The target is small ribosomal subunit protein bS6 from Pseudomonadota: MSRHYEVVFLVHPDQSEQVPAMVERYKALVEGGNGKIHRLEDWGRRQLAYPIQNLVKAHYVLMNIEADQSVLNELTESFRFNDAVLRNLVIKRDEAETEQSLIMKSKDEKGDKPERGERRRRDDEEAANSNNEEAGDDAASAE

The starting design is a 65-residue minibinder: SKRRRRLVRKMRREFERIIRAYERTRDPERFEEDSGRLIDKYAKKMGMPTEDIKFLFVQFPPRKQ

Modelled complex:
Amino acid sequence: MSRHYEVVFLVHPDQSEQVPAMVERYKALVEGGNGKIHRLEDWGRRQLAYPIQNLVKAHYVLMNIEADQSVLNELTESFRFNDAVLRNLVIKRDEAETEQSLIMKSKDEKGDKPERGERRRRDDEEAANSNNEEAGDDAASAE
Amino acid sequence: SKRRRRLVRKMRREFERIIRAYERTRDPERFEEDSGRLIDKYAKKMGMPTEDIKFLFVQFPPRKQ
């Protein structure tokens, strides 16, 4: 029986160029099992709230799918065997999600860049060694 | 910010309890409901969209297999 899921995963930032190929493989896996993809968002490289494996950034992908348990299991097994996938999370939804997220709406309107360089030092100096994680503030300061 | 980090740690601890409950019950609908409530709770407390909270959730360490 097909159900609605939201599937999110983080990809190692060194593998960002491989994400389009990964996404195509995962789409084919879902559709090949007679599932449907209702929304797919590539957020690009995003700064993490805390390091994962000493990484401060990761590439974030969001998929809303309609699939049965067999397809979902196959998808999550593919994440486990892909060393580039650092984390994944599956949430069951009651209905399809097709509306673009607020982050993607903002990105389209402003041309926001998800990549953050080594800016902690400036933030620490200005905020008395405080570490800030405001995406909006960083987006406003960047051209 | 110290306040945001404290909230994220509290959110992580609450999510870990939800994961442990799932490991005992194997009830995915309960897991989804509890996770959804937790996501909504912290989206309000932090003034952030729920999708940003989900981005934080995916960063939490998984339970050991």
């Amino acid at each position: 029986m097909s159900r609605h899921y939201e599937v999110v995963f983080l990809v190692h930032p060194d593998q960002s160029e491989q994400v389009p190929a990964m996404v195509e493989r995962y789409k084919a896996l879902v559709e090949g099992g007679n599932g449907k993809i209702h929304r797919l968002e590539d957020w690009g490289r995003r700064q993490l709230a805390y390091p994962i494996q000493n990484l401060v950034k990761a590439h974030y992908v969001l998929m809303n799918i309609e699939a049965d348990q067999s397809v979902l299991n196959e998808l999550t097994e593919s994440f486990r065997f892909n060393d580039a996938v650092l984390r994944n999370l599956v949430i069951k939804r009651d209905e399809a999600e097709t509306e673009q997220s607020l982050i993607m709406k903002s990105k389209d309107e402003k041309g926001d860049k998800p990549e953050r360089g080594e800016r902690r030092r400036r933030d620490d100096e200005e905020a008395a060694n405080s570490n800030n994680e405001e995406a909006g503030d960083d987006a406003a300061s960047a051209e | 910010s110290k306040r945001r980090r404290r909230l994220v740690r509290k959110m992580r601890r609450e999510f870990e309890r939800i994961i442990r409950a799932y490991e005992r019950t194997r009830d995915p609908e309960r897991f989804e409901e509890d996770s959804g409530r937790l996501i909504d709770k912290y989206a309000k407390k932090m003034g952030m969209p729920t999708e940003d909270i989900k981005f934080l959730f995916v960063q939490f360490p998984p339970r050991k297999q």

The site centers on target strands carrying nonpolar V8, L10, L89 and I91 and aromatic W43 and Y60, with charged residues and a loop through Y50 nearby. The binder's third helix lies against this surface, while its second reaches target I91 and K92. All structures and binding effects here are computed and would need experiments to confirm them. Each variant is compared with the best so far, the working design.

Is the variant with R12->M, E51->F, D52->P and L56->S predicted to be a stronger binder? Binder E51 forms a salt bridge with target R39, while binder D52 and L56 only graze the surface and R12 has no steady partner. No, it is predicted to be weaker. It cannot be placed reliably on the target, so its contacts are unknown, but removing a charge pair and putting proline in a helix could both hurt.

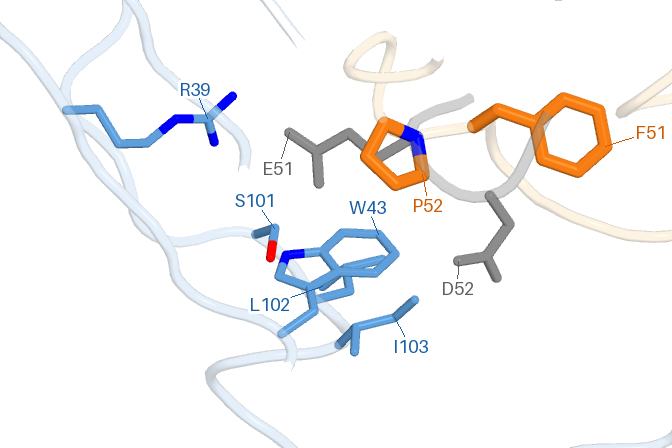
E51->F and D52->P overlaid on the earlier pose near target R39, W43 and I103, with old side chains gray, new ones orange and target residues blue. Dashes in these pictures mark polar contacts in a single prediction; only those that persist from model to model count as bonds in the text.

What's the binding outcome of F55->E, which replaces a ring resting against target L10, R46, L48 and Y60? A predicted reduction. No dependable pose emerges. With the rest of the interface as it stands, the binder seems to need the ring's nonpolar packing.

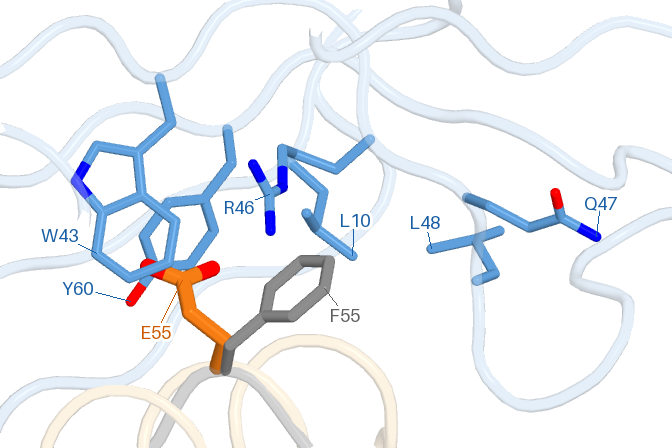
F55->E overlaid on the earlier pose, with target L10, R46, L48 and Y60.

If we make S1->E, E32->W, K54->R and F60->R, do we lose computed affinity? Binder S1 has no lasting contact, E32 lies against target I91 and K92, binder K54 pairs with target E6, and binder F60 hydrogen-bonds through its backbone to target R87. Yes, predicted affinity falls. The bound arrangement is uncertain, and tryptophan's bulk or new arginines near the target's own might be responsible.

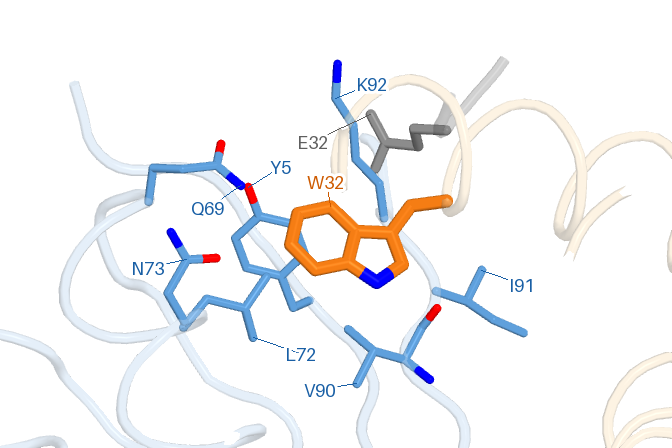
E32->W with target Y5, L72, I91 and K92.

After E29->D and V58->S, does modelled binding go down? Binder E29 forms salt bridges with target R3 and K92, and binder V58 nestles among target V8, L10, Y60 and L89. Yes, it is computed to go down. There is no trustworthy structure to inspect, but a small polar serine in that greasy hollow is the likelier cause, since aspartate preserves the charge at 29.

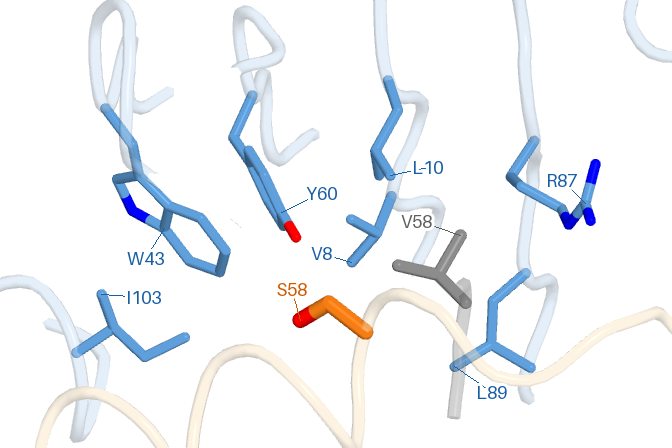
V58->S with target V8, L10, Y60 and L89.

Is the version with P49->I and V58->W expected to be a better binder than the working design? Binder P49, in a loop, brushes target L102, and binder V58 occupies the hollow just described. No, it is modelled as a poorer binder, with no clear placement. Tryptophan may be too large for the hollow, although the loop edit could also contribute.

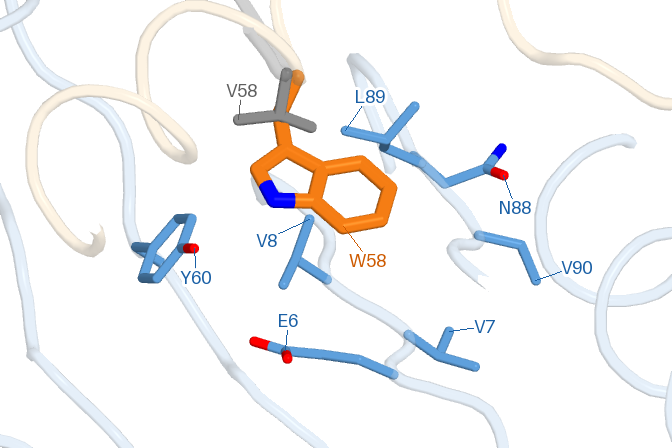
V58->W overlaid on the earlier pose, with target V8, Y60 and L89.

Is the variant with E29->D and K54->L predicted to be a stronger binder? Binder E29 pairs with target R3 and K92. Binder K54, on the third helix, touches target I91 and pairs with target E6, but also sits near the target's positive R93. Yes, it is predicted to be far stronger, and it becomes the working design.

Binder D29 keeps the same salt bridges, while L54 settles against target E6, V8, L89 and I91. Binder F15 and F31 now reach target L89 too, though a few contacts elsewhere lapse. The edits come together, but a plausible reading is that leucine suits this largely nonpolar patch better than lysine, even at the cost of a salt bridge.

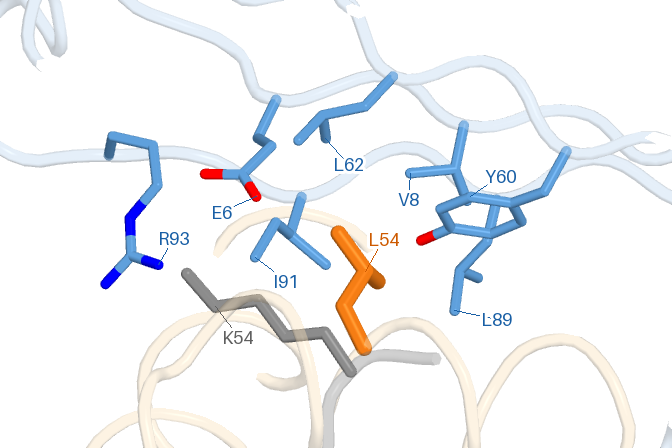
K54->L with target E6, V8, L89, I91 and R93.

What happens to binding with R4->Y, G47->Y, E51->R and F55->Y? Binder R4 and G47 have no regular partners, E51 pairs with target R39, and binder F55 leans on target W43, R46 and Y60. A large predicted reduction. The pose is unresolved, but arginine at 51 could turn attraction to target R39 into repulsion, and the hydroxyl added at 55 might fit poorly.

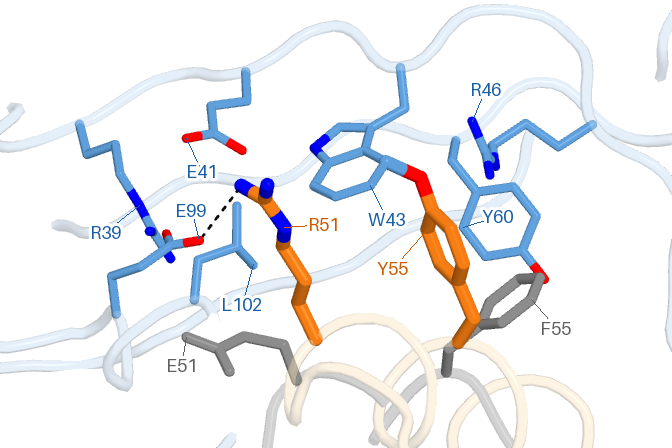
E51->R and F55->Y with target R39, W43, R46 and Y60.

Do R12->K, D29->E, L54->P and F60->I cost us predicted affinity? Binder R12 skims target Y50, binder D29 pairs with target R3 and K92, and binder L54 covers the nonpolar patch. Binder F60 meets target Y50 and R87. Yes, computed affinity falls sharply, and no convincing complex results. Proline is the main suspect, since it would disturb the third helix while removing leucine's packing.

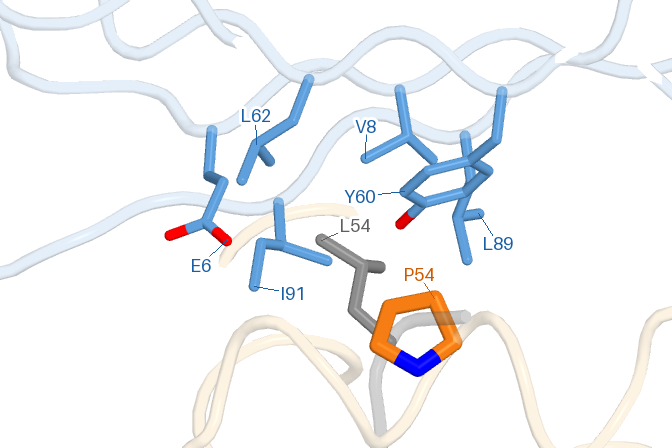
L54->P overlaid on the earlier pose, with target V8, L89 and I91.

With E32->I, T50->E, V58->T and Q59->M, does modelled binding drop? Binder E32 shares a backbone hydrogen bond with target K92, and binder T50 just reaches target R93. Binder V58 fills its hollow, and Q59 hydrogen-bonds to the backbone of target A49 and Y50. Yes, it is expected to drop steeply. New contacts cannot be assigned, but threonine would bring a hydroxyl into the hollow, and methionine cannot reproduce glutamine's side-chain hydrogen bonds. Either might matter.

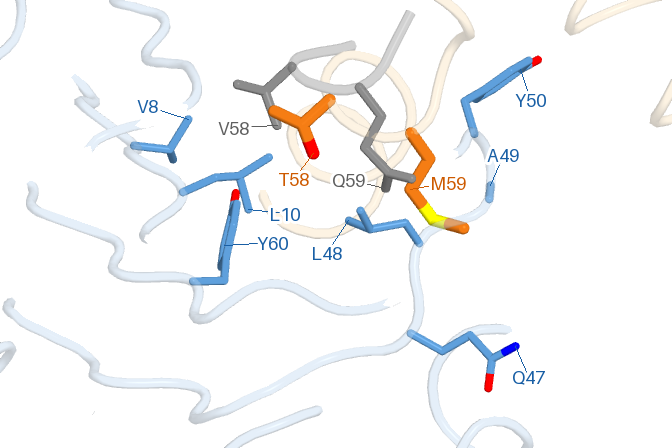
V58->T and Q59->M overlaid on the earlier pose, with target V8, L10, A49 and Y50.

Does the version with G47->Y, E51->Y, L54->M and F60->V outperform the working design? Binder G47 has no steady contact, while E51, L54 and F60 meet target R39, L89 and Y50 respectively, among others. No, it is predicted to be a much poorer binder. Its position on the target is in doubt. Losing the salt bridge at 51 while reshaping the packing at 54 and 60 may be too disruptive.

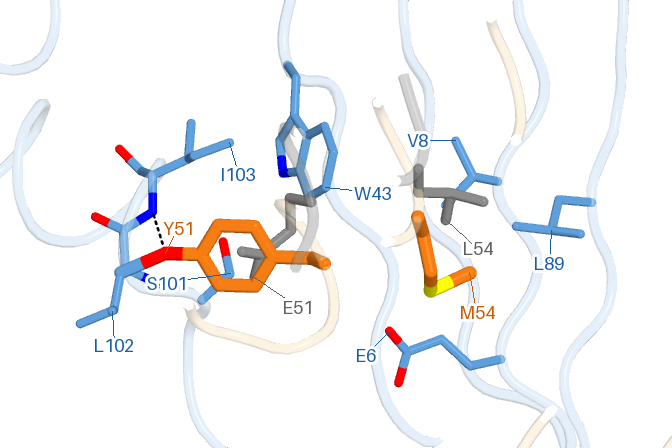
E51->Y and L54->M with target E6, V8, W43 and L89.

Is the P61->L variant expected to be a stronger binder? This proline sits just past the binder's third helix, against target Y50. Yes, it is modelled as stronger, and the edit is carried forward. The pose shifts, with binder L61 lying against target L89 and hydrogen-bonding through its backbone to target R87, a bond that binder V58 and Q59 give up. Binder F55 gains a backbone bond to target Y60. Unlike proline, leucine has a backbone NH and freedom to turn, which may allow this new seating.

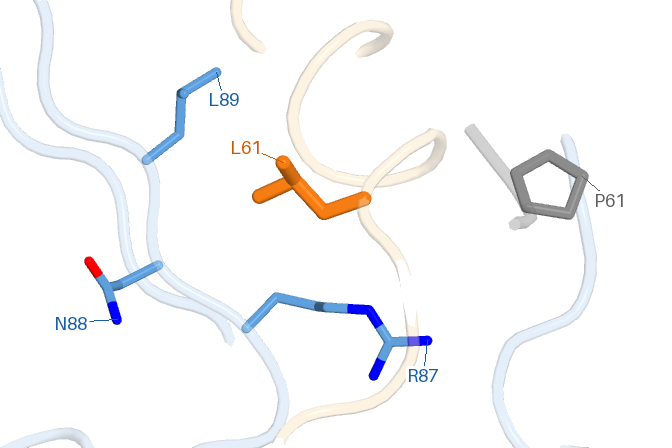
P61->L with target R87, N88 and L89, the old binder overlaid on the new pose.

What's the binding outcome of E32->F? This second-helix glutamate rests on target V90 and I91 and bonds backbone to backbone with target K92. A computed reduction. The ring adds contacts with target Y5 and L72, and the backbone bond survives. However, the binder moves, and its F55 and V58 lose interactions with target Y60 while other contacts form. The local gain may come at the expense of the third helix's fit.

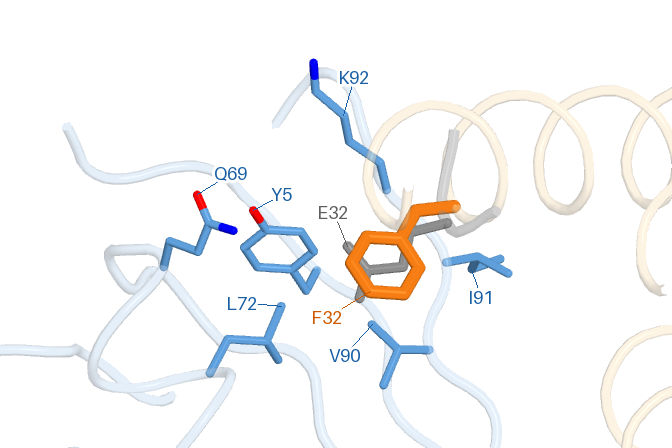
E32->F with target Y5, L72, V90, I91 and K92.

If we make D29->E, I39->V, F55->E and F57->L, do we lose computed affinity? Binder D29 pairs with target K92, binder I39 touches target I91, binder F55 lies against target W43, R46, Y60 and I103, and binder F57 grazes target L89. No, we gain predicted affinity, and all four edits enter the working design.

Binder E55 forms a salt bridge with target R46 and still contacts the ring's other neighbors. Binder E29 pairs with target R3 and touches target Q69, while binder V39 and L57 keep their predecessors' contacts. Recall that F55->E alone fares worse in the starting design. Perhaps L54 and L61 now anchor the helix well enough for a charge pair to replace the ring, although the accompanying edits could also explain the gain.

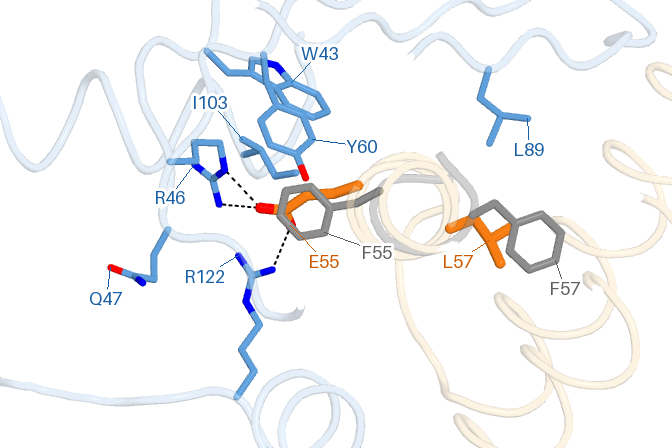
F55->E and F57->L with target W43, R46, Y60 and L89.

After V8->K and E33->Q, does modelled binding go down? The binder's V8 has no consistent partner now, and its E33 pairs with target R3 and touches target K92. No, it is predicted to stay about level, and the working design is unchanged. Binder K8 finds no partner either, and Q33 keeps the contact with target K92 but loses the salt bridge, suggesting that this pair contributes little.

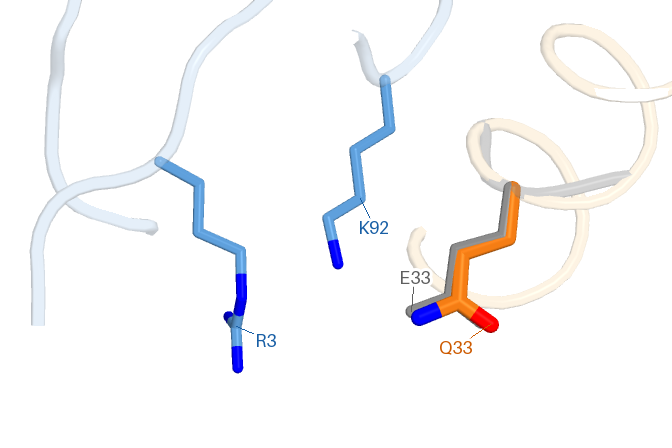
E33->Q with target R3 and K92.

Is the E29->S version expected to be a better binder than the working design, whose glutamate pairs with target R3 and touches target Q69? No, the predictions put them on par, so glutamate stays. Serine hydrogen-bonds to target Q69. Either that compensates for the lost salt bridge, or neither interaction matters much.

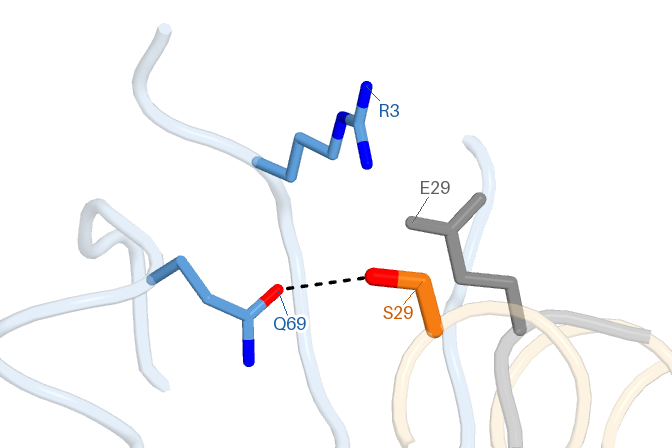
E29->S with target R3 and Q69.

Is the variant with E29->D and T50->E predicted to be stronger? Binder E29 pairs with target R3, and binder T50 lightly touches target R93. No, it is expected to bind about as well, and it is not kept. Binder D29 switches to target K92, and binder E50 forms salt bridges with target R39 and R93 but approaches the target's negative E6. Repulsion and the cost of shedding water may cancel the attraction.

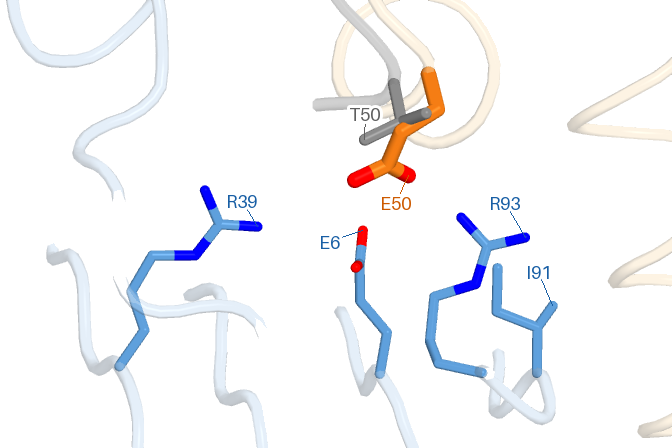
T50->E with target E6, R39 and R93.

What does R4->S do to binding, given that this first-helix arginine has no steady target contact? No meaningful shift is predicted, and arginine stays. Serine makes no lasting contact either, which probably explains the result. Binder L54 regains contact with target V8, without evident benefit.

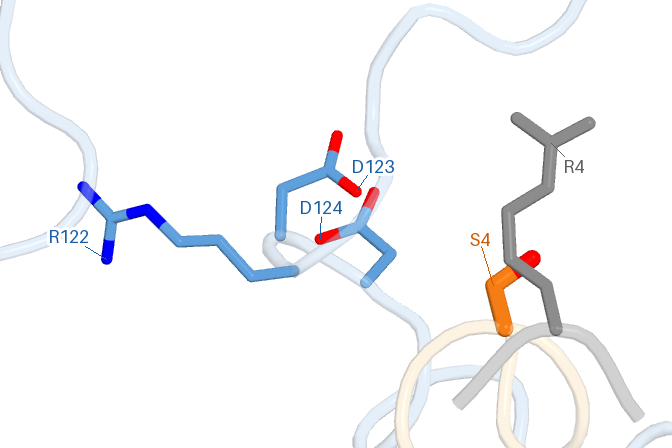
R4->S with target R122, D123 and D124.

The best design overall carries I39->V, K54->L, F55->E, F57->L and P61->L, with position 29 back at its original glutamate. It has a confidently modelled interface and is predicted to bind far better than the start.

Its sequence is: SKRRRRLVRKMRREFERIIRAYERTRDPERFEEDSGRLVDKYAKKMGMPTEDILELLVQFLPRKQ

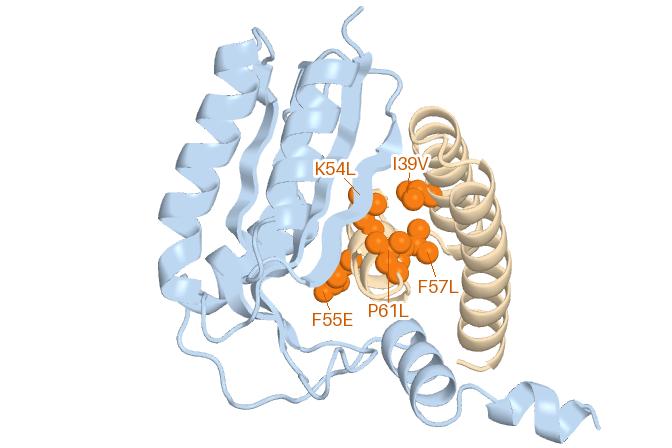
The whole final complex, with the target pale blue, the binder pale orange and side chains that differ from the start as orange spheres.

Against this target, the predictions favor an interface carried by the binder's third helix and the loop after it. Aliphatic side chains cover the target's strands: leucine at 54 over target L89 and I91, valine at 58 beside target V8 and L10, and leucine at 61 against target L89, with its backbone bonded to target R87. Of the adopted edits, only P61->L shows a predicted benefit on its own.

Around that core, the predictions favor matched polar groups: binder E51 facing target R39, binder Q59 bonding to the backbone of target A49 and Y50, and binder E55 facing target R46, though glutamate at 55 fares well only alongside other edits. Binder positions 4, 8, 29 and 33 look tolerant, and extra salt bridges at 50 bring no clear gain.

The predictions argue against an aromatic ring at 32, even when it adds contacts. On the less direct evidence of combined edits, they also disfavor proline within the third helix, a positive charge at 54, a polar or oversized residue at 58, and loss of the acid at 51.